# Designing a minibinder against a putative quinol monooxygenase from Enterobacterales

Target: MAEINTVTENNETRAPLTVVATITAGEGQAEAVEAALRTAVAEVTGEPGCEGYTLHADTENPQVFMMFERGSSLQALVHHSEAAPFRRLVSALEGRATLSVATSRPLC

Starting binder: SFFFAFFSGASAPVIFIFINLQLLIEVLREYEEQGSEEDKRLLRRLLRRIRADLPELSPEEARRFREKFGEDFRLFHYLWREFEEQ

Folding the sequences together gives this model.
Amino acid sequence: MAEINTVTENNETRAPLTVVATITAGEGQAEAVEAALRTAVAEVTGEPGCEGYTLHADTENPQVFMMFERGSSLQALVHHSEAAPFRRLVSALEGRATLSVATSRPLC
Amino acid sequence: SFFFAFFSGASAPVIFIFINLQLLIEVLREYEEQGSEEDKRLLRRLLRRIRADLPELSPEEARRFREKFGEDFRLFHYLWREFEEQ
Repeated sequence: MAEINTVTENNETRAPLTVVATITAGEGQAEAVEAALRTAVAEVTGEPGCEGYTLHADTENPQVFMMFERGSSLQALVHHSEAAPFRRLVSALEGRATLSVATSRPLC
Repeated sequence: SFFFAFFSGASAPVIFIFINLQLLIEVLREYEEQGSEEDKRLLRRLLRRIRADLPELSPEEARRFREKFGEDFRLFHYLWREFEEQ
């Protein structure tokens, strides 16, 4: 909230970005959602500019998954959002899950 | 950063618009600092994709989207005028 306290000299323009997506499967959908996410991992890892695309399961709620994605640049992330593997993932998740997304930059 | 829509089982158009708005904000931040032609091109691509998906929302989805993401929607229209219209 205090914008003044976040100013640093080299903070803002230096890729890479990390996208952290939380995917919550609907009741009875966890298996289908996990399968779709695993397929996306296999396909996206080969995309230009992909520096990481790893799938995690929440340790307490079996319906919750997290995807950690790193791209070399914003251009790479935009291209990923247009590419067939991501489109197939969205199609497979439709009606089966809810999604939240955050972006971050590594501090170390 | 954006968080998910509170729709049970979000539709594909909702997911795409949500993701593209998040990317639009990040590209805008880079553009404001660098002013590069690449950033401008990326802004235009994202704006066109959002514009194409908005009519695919159901009436209920469109209403909830405007209620939840009204500020982002105004930003989208402002940028649309800046980069796609006069």

Every structure and every effect described here was worked out computationally from modelled interfaces; none was measured by experiment.

## F2R and F16Y

The first variant carries two substitutions in the binder, F2R in helix 1 and F16Y in helix 2. It is favored by the calculation, and both changes are carried forward. F2 only grazes the target's V101 and A102, and R2 still brushes V101. F16 lies against the target's F86, R87 and V90; Y16 keeps F86 and V90 but lets go of R87. Tyrosine retains the aromatic ring that suits this hydrophobic patch, which may be why the change is tolerated, though the two effects cannot be separated.

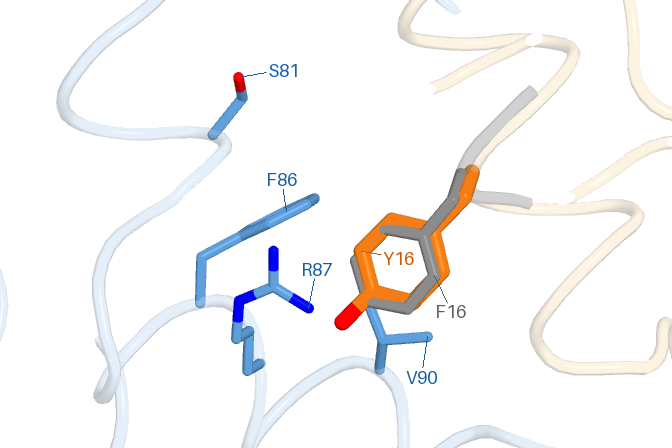
Close-up of F16Y, with the old side chain in gray, the new one in orange and the target's S81, F86, R87 and V90 in blue. In every panel, a dashed line is a polar contact in that particular model; the text counts only contacts that most of the models share.

## F7Q, E30H, Q34P and R49Y

This variant combines F7Q in a loop, E30H and Q34P in helix 2, and R49Y in helix 3. The calculation strongly disfavors it, so the best design so far is unchanged. H30 trades E30's contact with the target's L74 for E12 and R105, including a hydrogen bond to R105. Y49 still reaches the target's E82 through a hydrogen bond, but R49's salt bridge there is gone, as are its hydrogen bonds to S81. P34 loses the contact Q34 has with T13, while Q7 merely skims A97 and T98. Proline tends to disrupt helices, so Q34P is one plausible source of the harm.

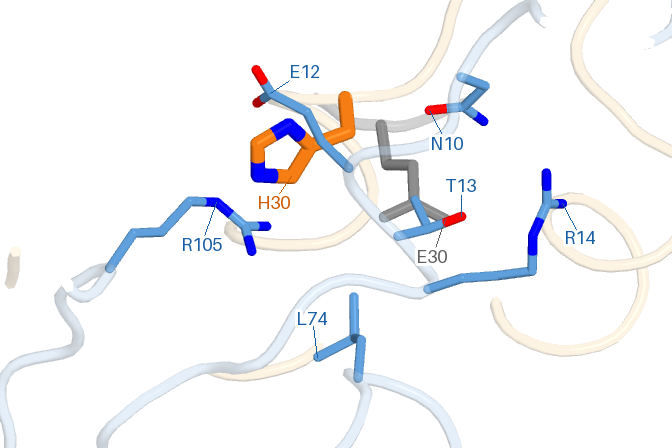
Close-up of E30H, with the target's N10, E12, T13, R14, L74 and R105.

## F3H and L23M

Here F3H changes helix 1 and L23M changes helix 2. The calculation is neutral, and neither substitution is kept. F3 touches the target's S100 and V101 only lightly, and H3 makes no lasting contact. L23 sits against V78, whereas M23 covers both L77 and V78. Elsewhere, the binder's V27 and L42 lose their contact with L74. Leucine and methionine are both hydrophobic, which probably explains why this part of the target accepts either.

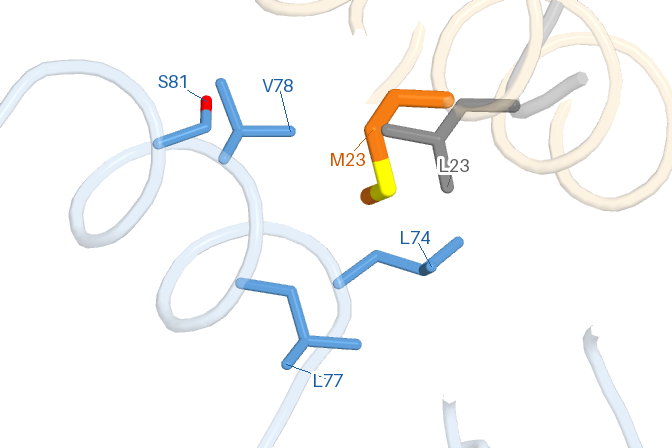
Close-up of L23M, with the target's L74, L77, V78 and S81.

## E38M and L42K

Both substitutions, E38M and L42K, fall in helix 3. Together they are disfavored by the calculation, and the best design so far stands. M38 loses E38's contact with the target's Q75. L42 nestles against L74, Q75 and V78, but K42 keeps only Q75. A charged lysine is likely a poorer match than leucine for the hydrophobic L74 and V78, although E38M may share the blame.

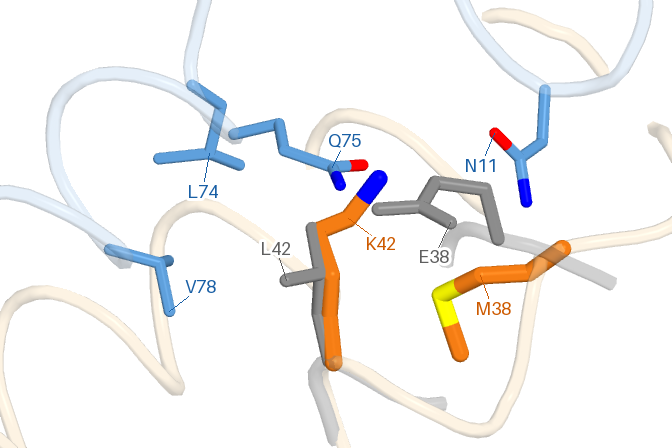
Close-up of L42K and E38M, with the target's N11, L74, Q75 and V78.

## F18V and E38Y

F18V alters helix 2, while E38Y revisits helix 3. This pair is favored by the calculation and joins the best design so far. F18 has no lasting contact at this stage; V18 grazes the target's L99 and V101. E38 touches only Q75, whereas Y38 rests against E9 and Q75 and forms a hydrogen bond to Q75. Nearby, the binder's Q22 now meets V101 and T103, and L23 reaches L77. The contacts grow at both sites, but the variant does not show which substitution matters more.

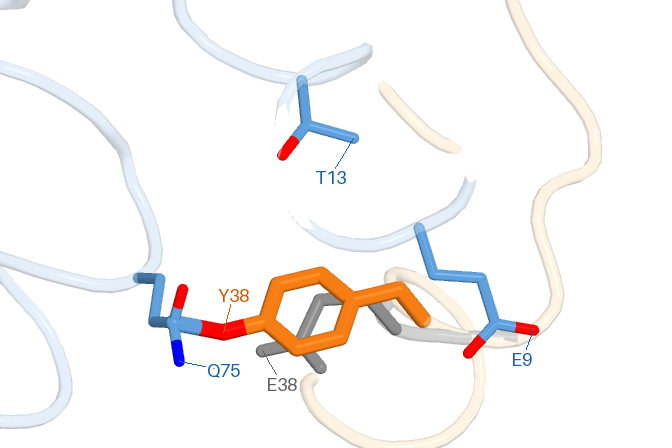
Close-up of E38Y, with the target's E9, T13 and Q75.

## A12P and R41N

A12P sits at the start of helix 2 and R41N in helix 3. Strongly disfavored by the calculation, the pair is dropped. A12's backbone hydrogen bonds to the target's E94. P12 still lies against E94, and V90 too, but that hydrogen bond disappears, along with the backbone pairing between the binder's A10 and the target's G95. R41 only brushes E9, and N41 does not reach it. Proline lacks the backbone N–H that other residues have, a likely reason for the lost bond at position 12.

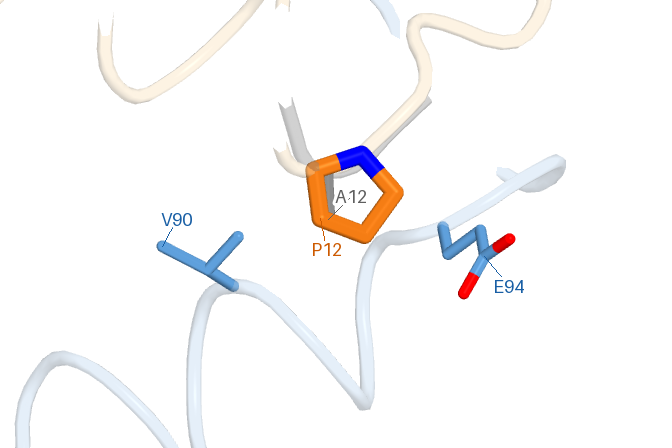
Close-up of A12P, with the target's V90 and E94.

## A10Y and A12F

Two small residues become aromatic: A10Y in the loop before helix 2, and A12F at that helix's start. The calculation strongly disfavors this variant, and the best design so far remains in place. A10 pairs backbone to backbone with the target's G95 and A97, but Y10 only skims E94. F12 keeps the backbone hydrogen bond to E94 and adds V90 and S91. Meanwhile, the binder's Y16 gives up V90 for a hydrogen bond to the backbone of S81. The bulk of the new rings may not fit where the loop runs close to the target.

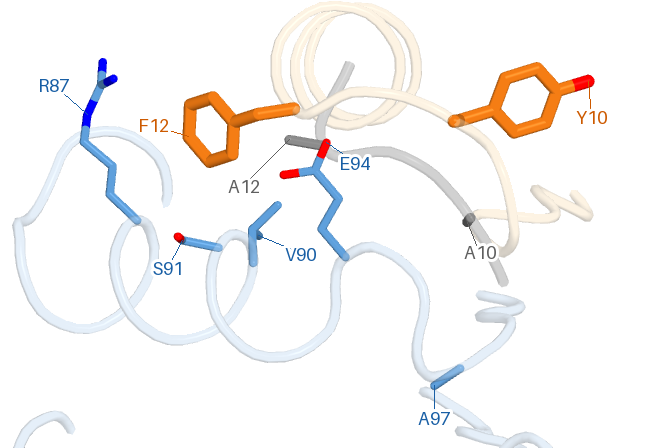
Close-up of A12F and A10Y, with the target's R87, V90, S91, E94 and A97.

## A10N, S11Y, Q22D and E33D

A10N and S11Y lie in the loop, Q22D and E33D in helix 2. As a set they are strongly disfavored by the calculation, and none is retained. N10 loses the backbone pairing with the target's G95 and A97, and the unchanged A12 loses its hydrogen bond to E94. Y11 grazes E94 much as S11 does. D22 keeps the hydrogen bond to T103 but not Q22's packing against V101 and T103. Position 33 makes no lasting contact either way. The lost backbone pairing is a reasonable suspect, but no single substitution is isolated.

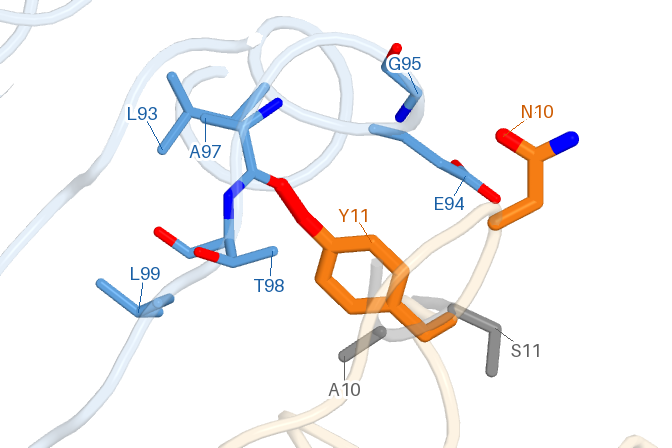
Close-up of A10N and S11Y, with the old binder laid onto the new pose and the target's L93, E94, G95, A97, T98 and L99.

## N20F, Q22R, Y38E and P55A

N20F and Q22R change helix 2; Y38E and P55A change helix 3, with Y38E restoring the original glutamate. The calculation favors this variant, and all four substitutions are carried forward. N20 barely meets the target's S81, while F20 lies against S81 and E82. R22 keeps Q22's hydrogen bond to T103 and its packing on V101 and T103, then extends to A102. E38 gives up most of Y38's contact, and position 55 touches nothing. The binder also settles differently, bringing I15 against L93. The larger side chains at 20 and 22 probably help by covering more of the target, though the credit is shared.

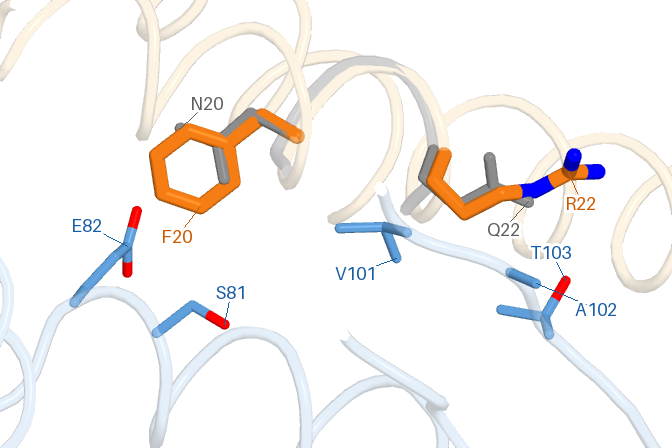
Close-up of Q22R and N20F, with the target's S81, E82, V101, A102 and T103.

## I19V and A52E

I19V trims a side chain in helix 2, and A52E adds charge in helix 3. This variant is neither favored nor disfavored by the calculation, so it is not adopted. I19 rests on the target's F86 and L99; V19 keeps F86 but loses L99. Position 52 has no lasting contact before or after. Valine is shorter than isoleucine but still hydrophobic, which may explain the small effect.

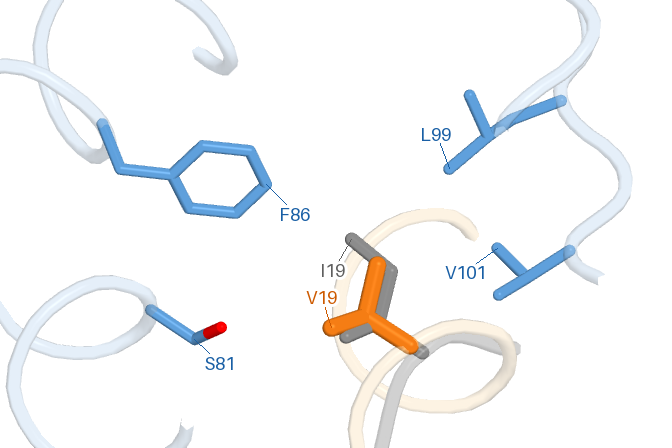
Close-up of I19V, with the target's S81, F86, L99 and V101.

## A10R, A12G, L42G and L46I

A10R and A12G alter the loop and the start of helix 2, while L42G and L46I alter helix 3. The combination is strongly disfavored by the calculation and goes no further. R10 loses the backbone pairing with the target's G95 and A97, and G12 loses the hydrogen bond to E94. G42 abandons L74, Q75 and V78, while I46 holds V78 as L46 does. The whole binder shifts. Glycine has no side chain to cover the hydrophobic surface at position 42, one likely contributor among several.

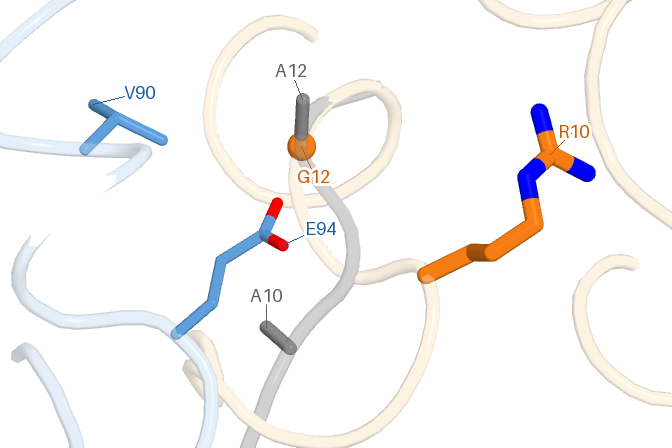
Close-up of A10R and A12G, with the old binder laid onto the new pose and the target's V90 and E94.

## I15L and D39H

I15L is in helix 2 and D39H in helix 3. The variant is disfavored by the calculation, leaving the best design so far intact. I15 packs against the target's V90 and L93; L15 keeps both and adds T98 and L99. The binder's E30 also gains a salt bridge with R105. Neither D39 nor H39 makes lasting contact. The contacts, if anything, increase, so they do not explain this result.

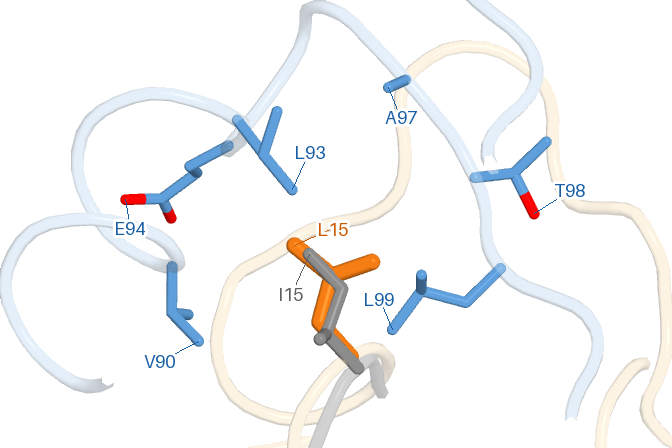
Close-up of I15L, with the target's V90, L93, E94, A97, T98 and L99.

## F4T and F7M

F4T lies in helix 1 and F7M in the loop that follows. The calculation registers no real change, and the best design so far is kept. Neither F4 nor T4 has lasting contact with the target, and position 7 only skims T98 as either residue. The binder's R22 loses A102. With so little contact at either site, a small effect is unsurprising.

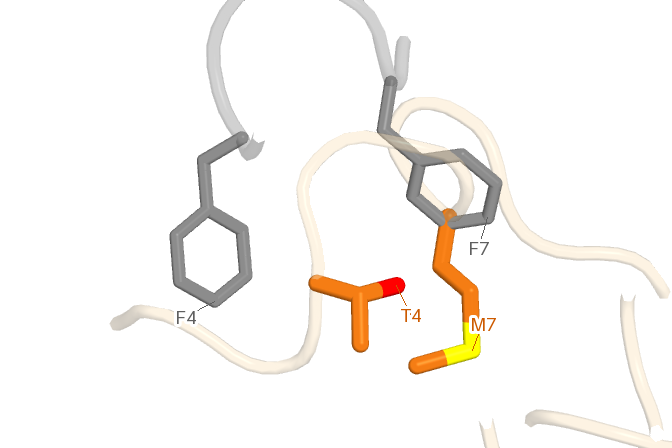
Close-up of F4T and F7M, with the old binder laid onto the new pose and no target residue close enough to be drawn.

## F20E and R45F

F20E reverses the character of a helix 2 position, and R45F does the same in helix 3. Disfavored by the calculation, the pair is set aside. F20 covers the target's S81 and E82; E20 instead forms a salt bridge with R87 while sitting close to the like-charged E82. R45 has a salt bridge with E82, which F45 replaces with packing against V78, H79 and E82. The binder shifts, and A10 loses its backbone pairing. Phenylalanine cannot answer E82's negative charge, which may account for part of the loss.

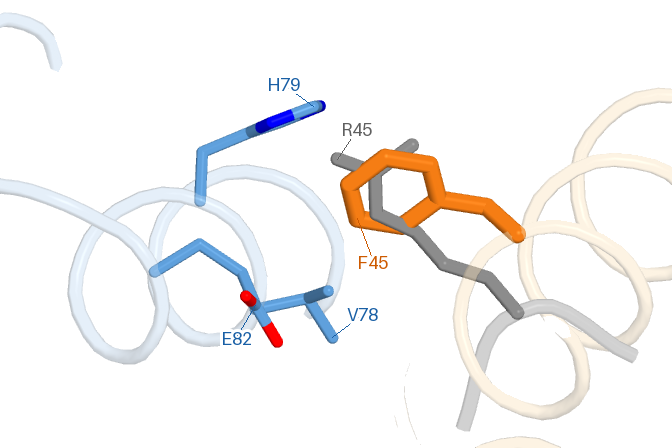
Close-up of R45F, with the target's V78, H79 and E82.

## I19V and D39H

I19V returns in helix 2, now beside D39H in helix 3. The calculation again finds little difference, and neither substitution is kept. V19 holds the target's F86 without L99, as before. H39 now rests against T13, which D39 does not reach. The binder's R49 gains a salt bridge with E82, while L42 loses L74. These mixed changes may roughly cancel.

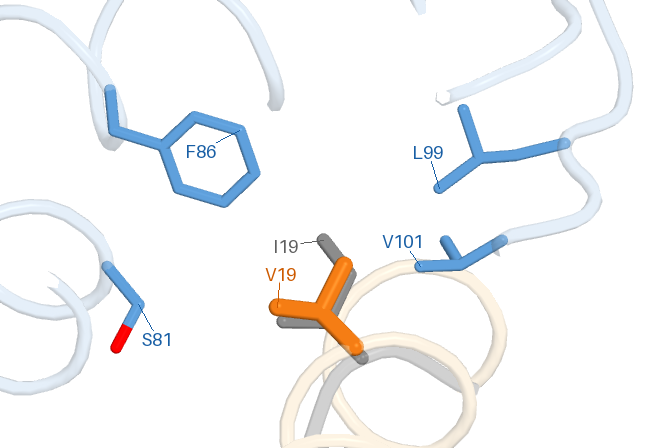
Close-up of I19V, with the target's S81, F86, L99 and V101.

## A12I and R45F

A12I enlarges the residue at the start of helix 2, and R45F reappears in helix 3. This variant is disfavored by the calculation, so the best design so far holds. I12 lies against the target's V90 and E94 but loses A12's backbone hydrogen bond to E94. F45 packs on V78 and E82 in place of R45's salt bridge. Losing that charge pairing is again a plausible cost, but A12I could be equally responsible.

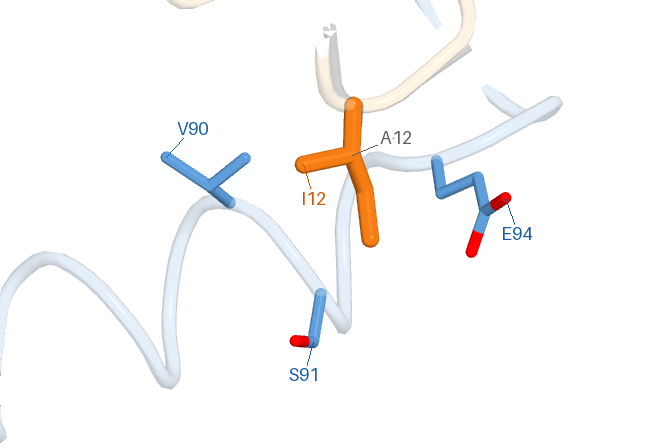
Close-up of A12I, with the target's V90, S91 and E94.

## S11N, A12R, E26W and L42W

S11N and A12R sit where the loop meets helix 2, E26W lies farther along that helix, and L42W is in helix 3. The calculation strongly disfavors the set, and it is discarded. Beforehand, A12 bonds to the target's E94, E26 contacts L17, L74 and T103 with a hydrogen bond to T103, and L42 covers L74, Q75 and V78. Afterward, the model gives no reliable placement of the binder, so the new contacts cannot be read and no substitution can be singled out.

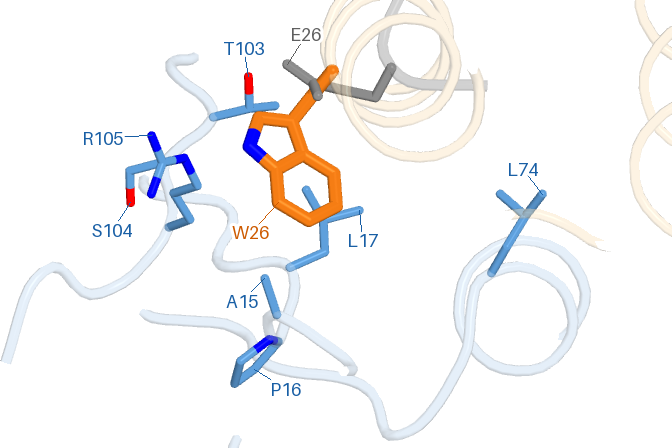
Close-up of E26W, with the target's A15, P16, L17, L74, T103, S104 and R105.

## G9Y, F20S, R22S and L42Y

G9Y changes the loop, F20S and R22S change helix 2, and L42Y changes helix 3. Overall, the variant is neutral by the calculation and is not carried forward. Y9 packs against the target's G26, G95 and R96, where G9 only grazes the strand's edge. S20 loses S81 and E82, and S22 retains just a light touch on V101. Y42 gives up L74 but keeps Q75 and V78, adding H79 with a hydrogen bond. Gains at 9 and 42 may offset the losses at 20 and 22.

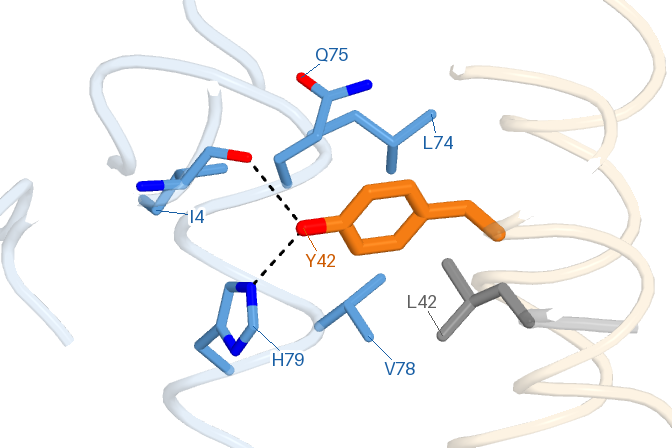
Close-up of L42Y, with the target's I4, L74, Q75, V78 and H79.

## The final design

The best design overall is the one reached with N20F, Q22R, Y38E and P55A. Relative to the start it carries F2R, F16Y, F18V, N20F, Q22R and P55A, and the calculation favors it by a large margin.

Final binder: SRFFAFFSGASAPVIYIVIFLRLLIEVLREYEEQGSEEDKRLLRRLLRRIRADLAELSPEEARRFREKFGEDFRLFHYLWREFEEQ

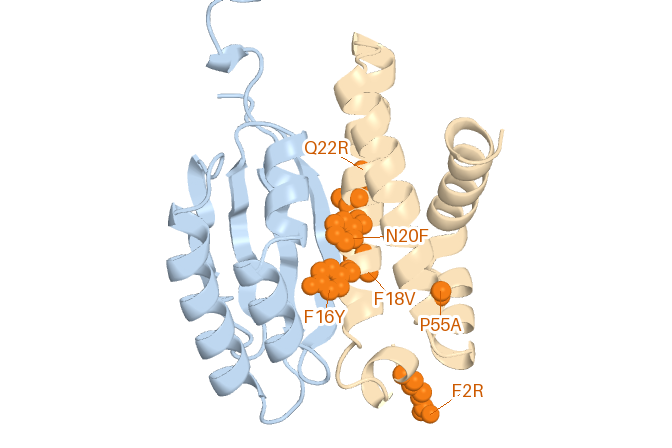
The whole final complex, with the target in pale blue, the binder in pale orange and the side chains that differ from the start as orange spheres.

## What this target wants from a binder

The predictions favor a binder whose helix 2 carries most of the interface. Its hydrophobic face, with I15, Y16, I19 and L23, meets the target's F86, V90, L93, L77, V78 and L99. Position 19 accepts valine and position 23 appears to accept methionine, but leucine at 15 comes with a worse result that the contacts leave unexplained.

Positions 10 and 12 call for small residues that let the backbone bond to the target's G95, A97 and E94. Every variant that replaces either alanine is disfavored, though always alongside other changes. Proline, glycine and bulky or charged residues are therefore best avoided at 12, as are tyrosine, asparagine and arginine at 10.

At 20 and 22, phenylalanine and arginine suit the final design, covering S81 and E82 and the strand from V101 to T103. Serines there can apparently be offset by changes elsewhere. E26 is worth keeping for its hydrogen bond to T103, although its own importance is untested in isolation.

On helix 3, position 42 wants a side chain that can cover Q75 and V78: leucine does so, tyrosine may, and lysine and glycine look poor. R45 should stay positive to face E82, since both variants with phenylalanine there are disfavored. Helix 1 touches the target lightly, and its phenylalanines at 3 and 4 seem replaceable.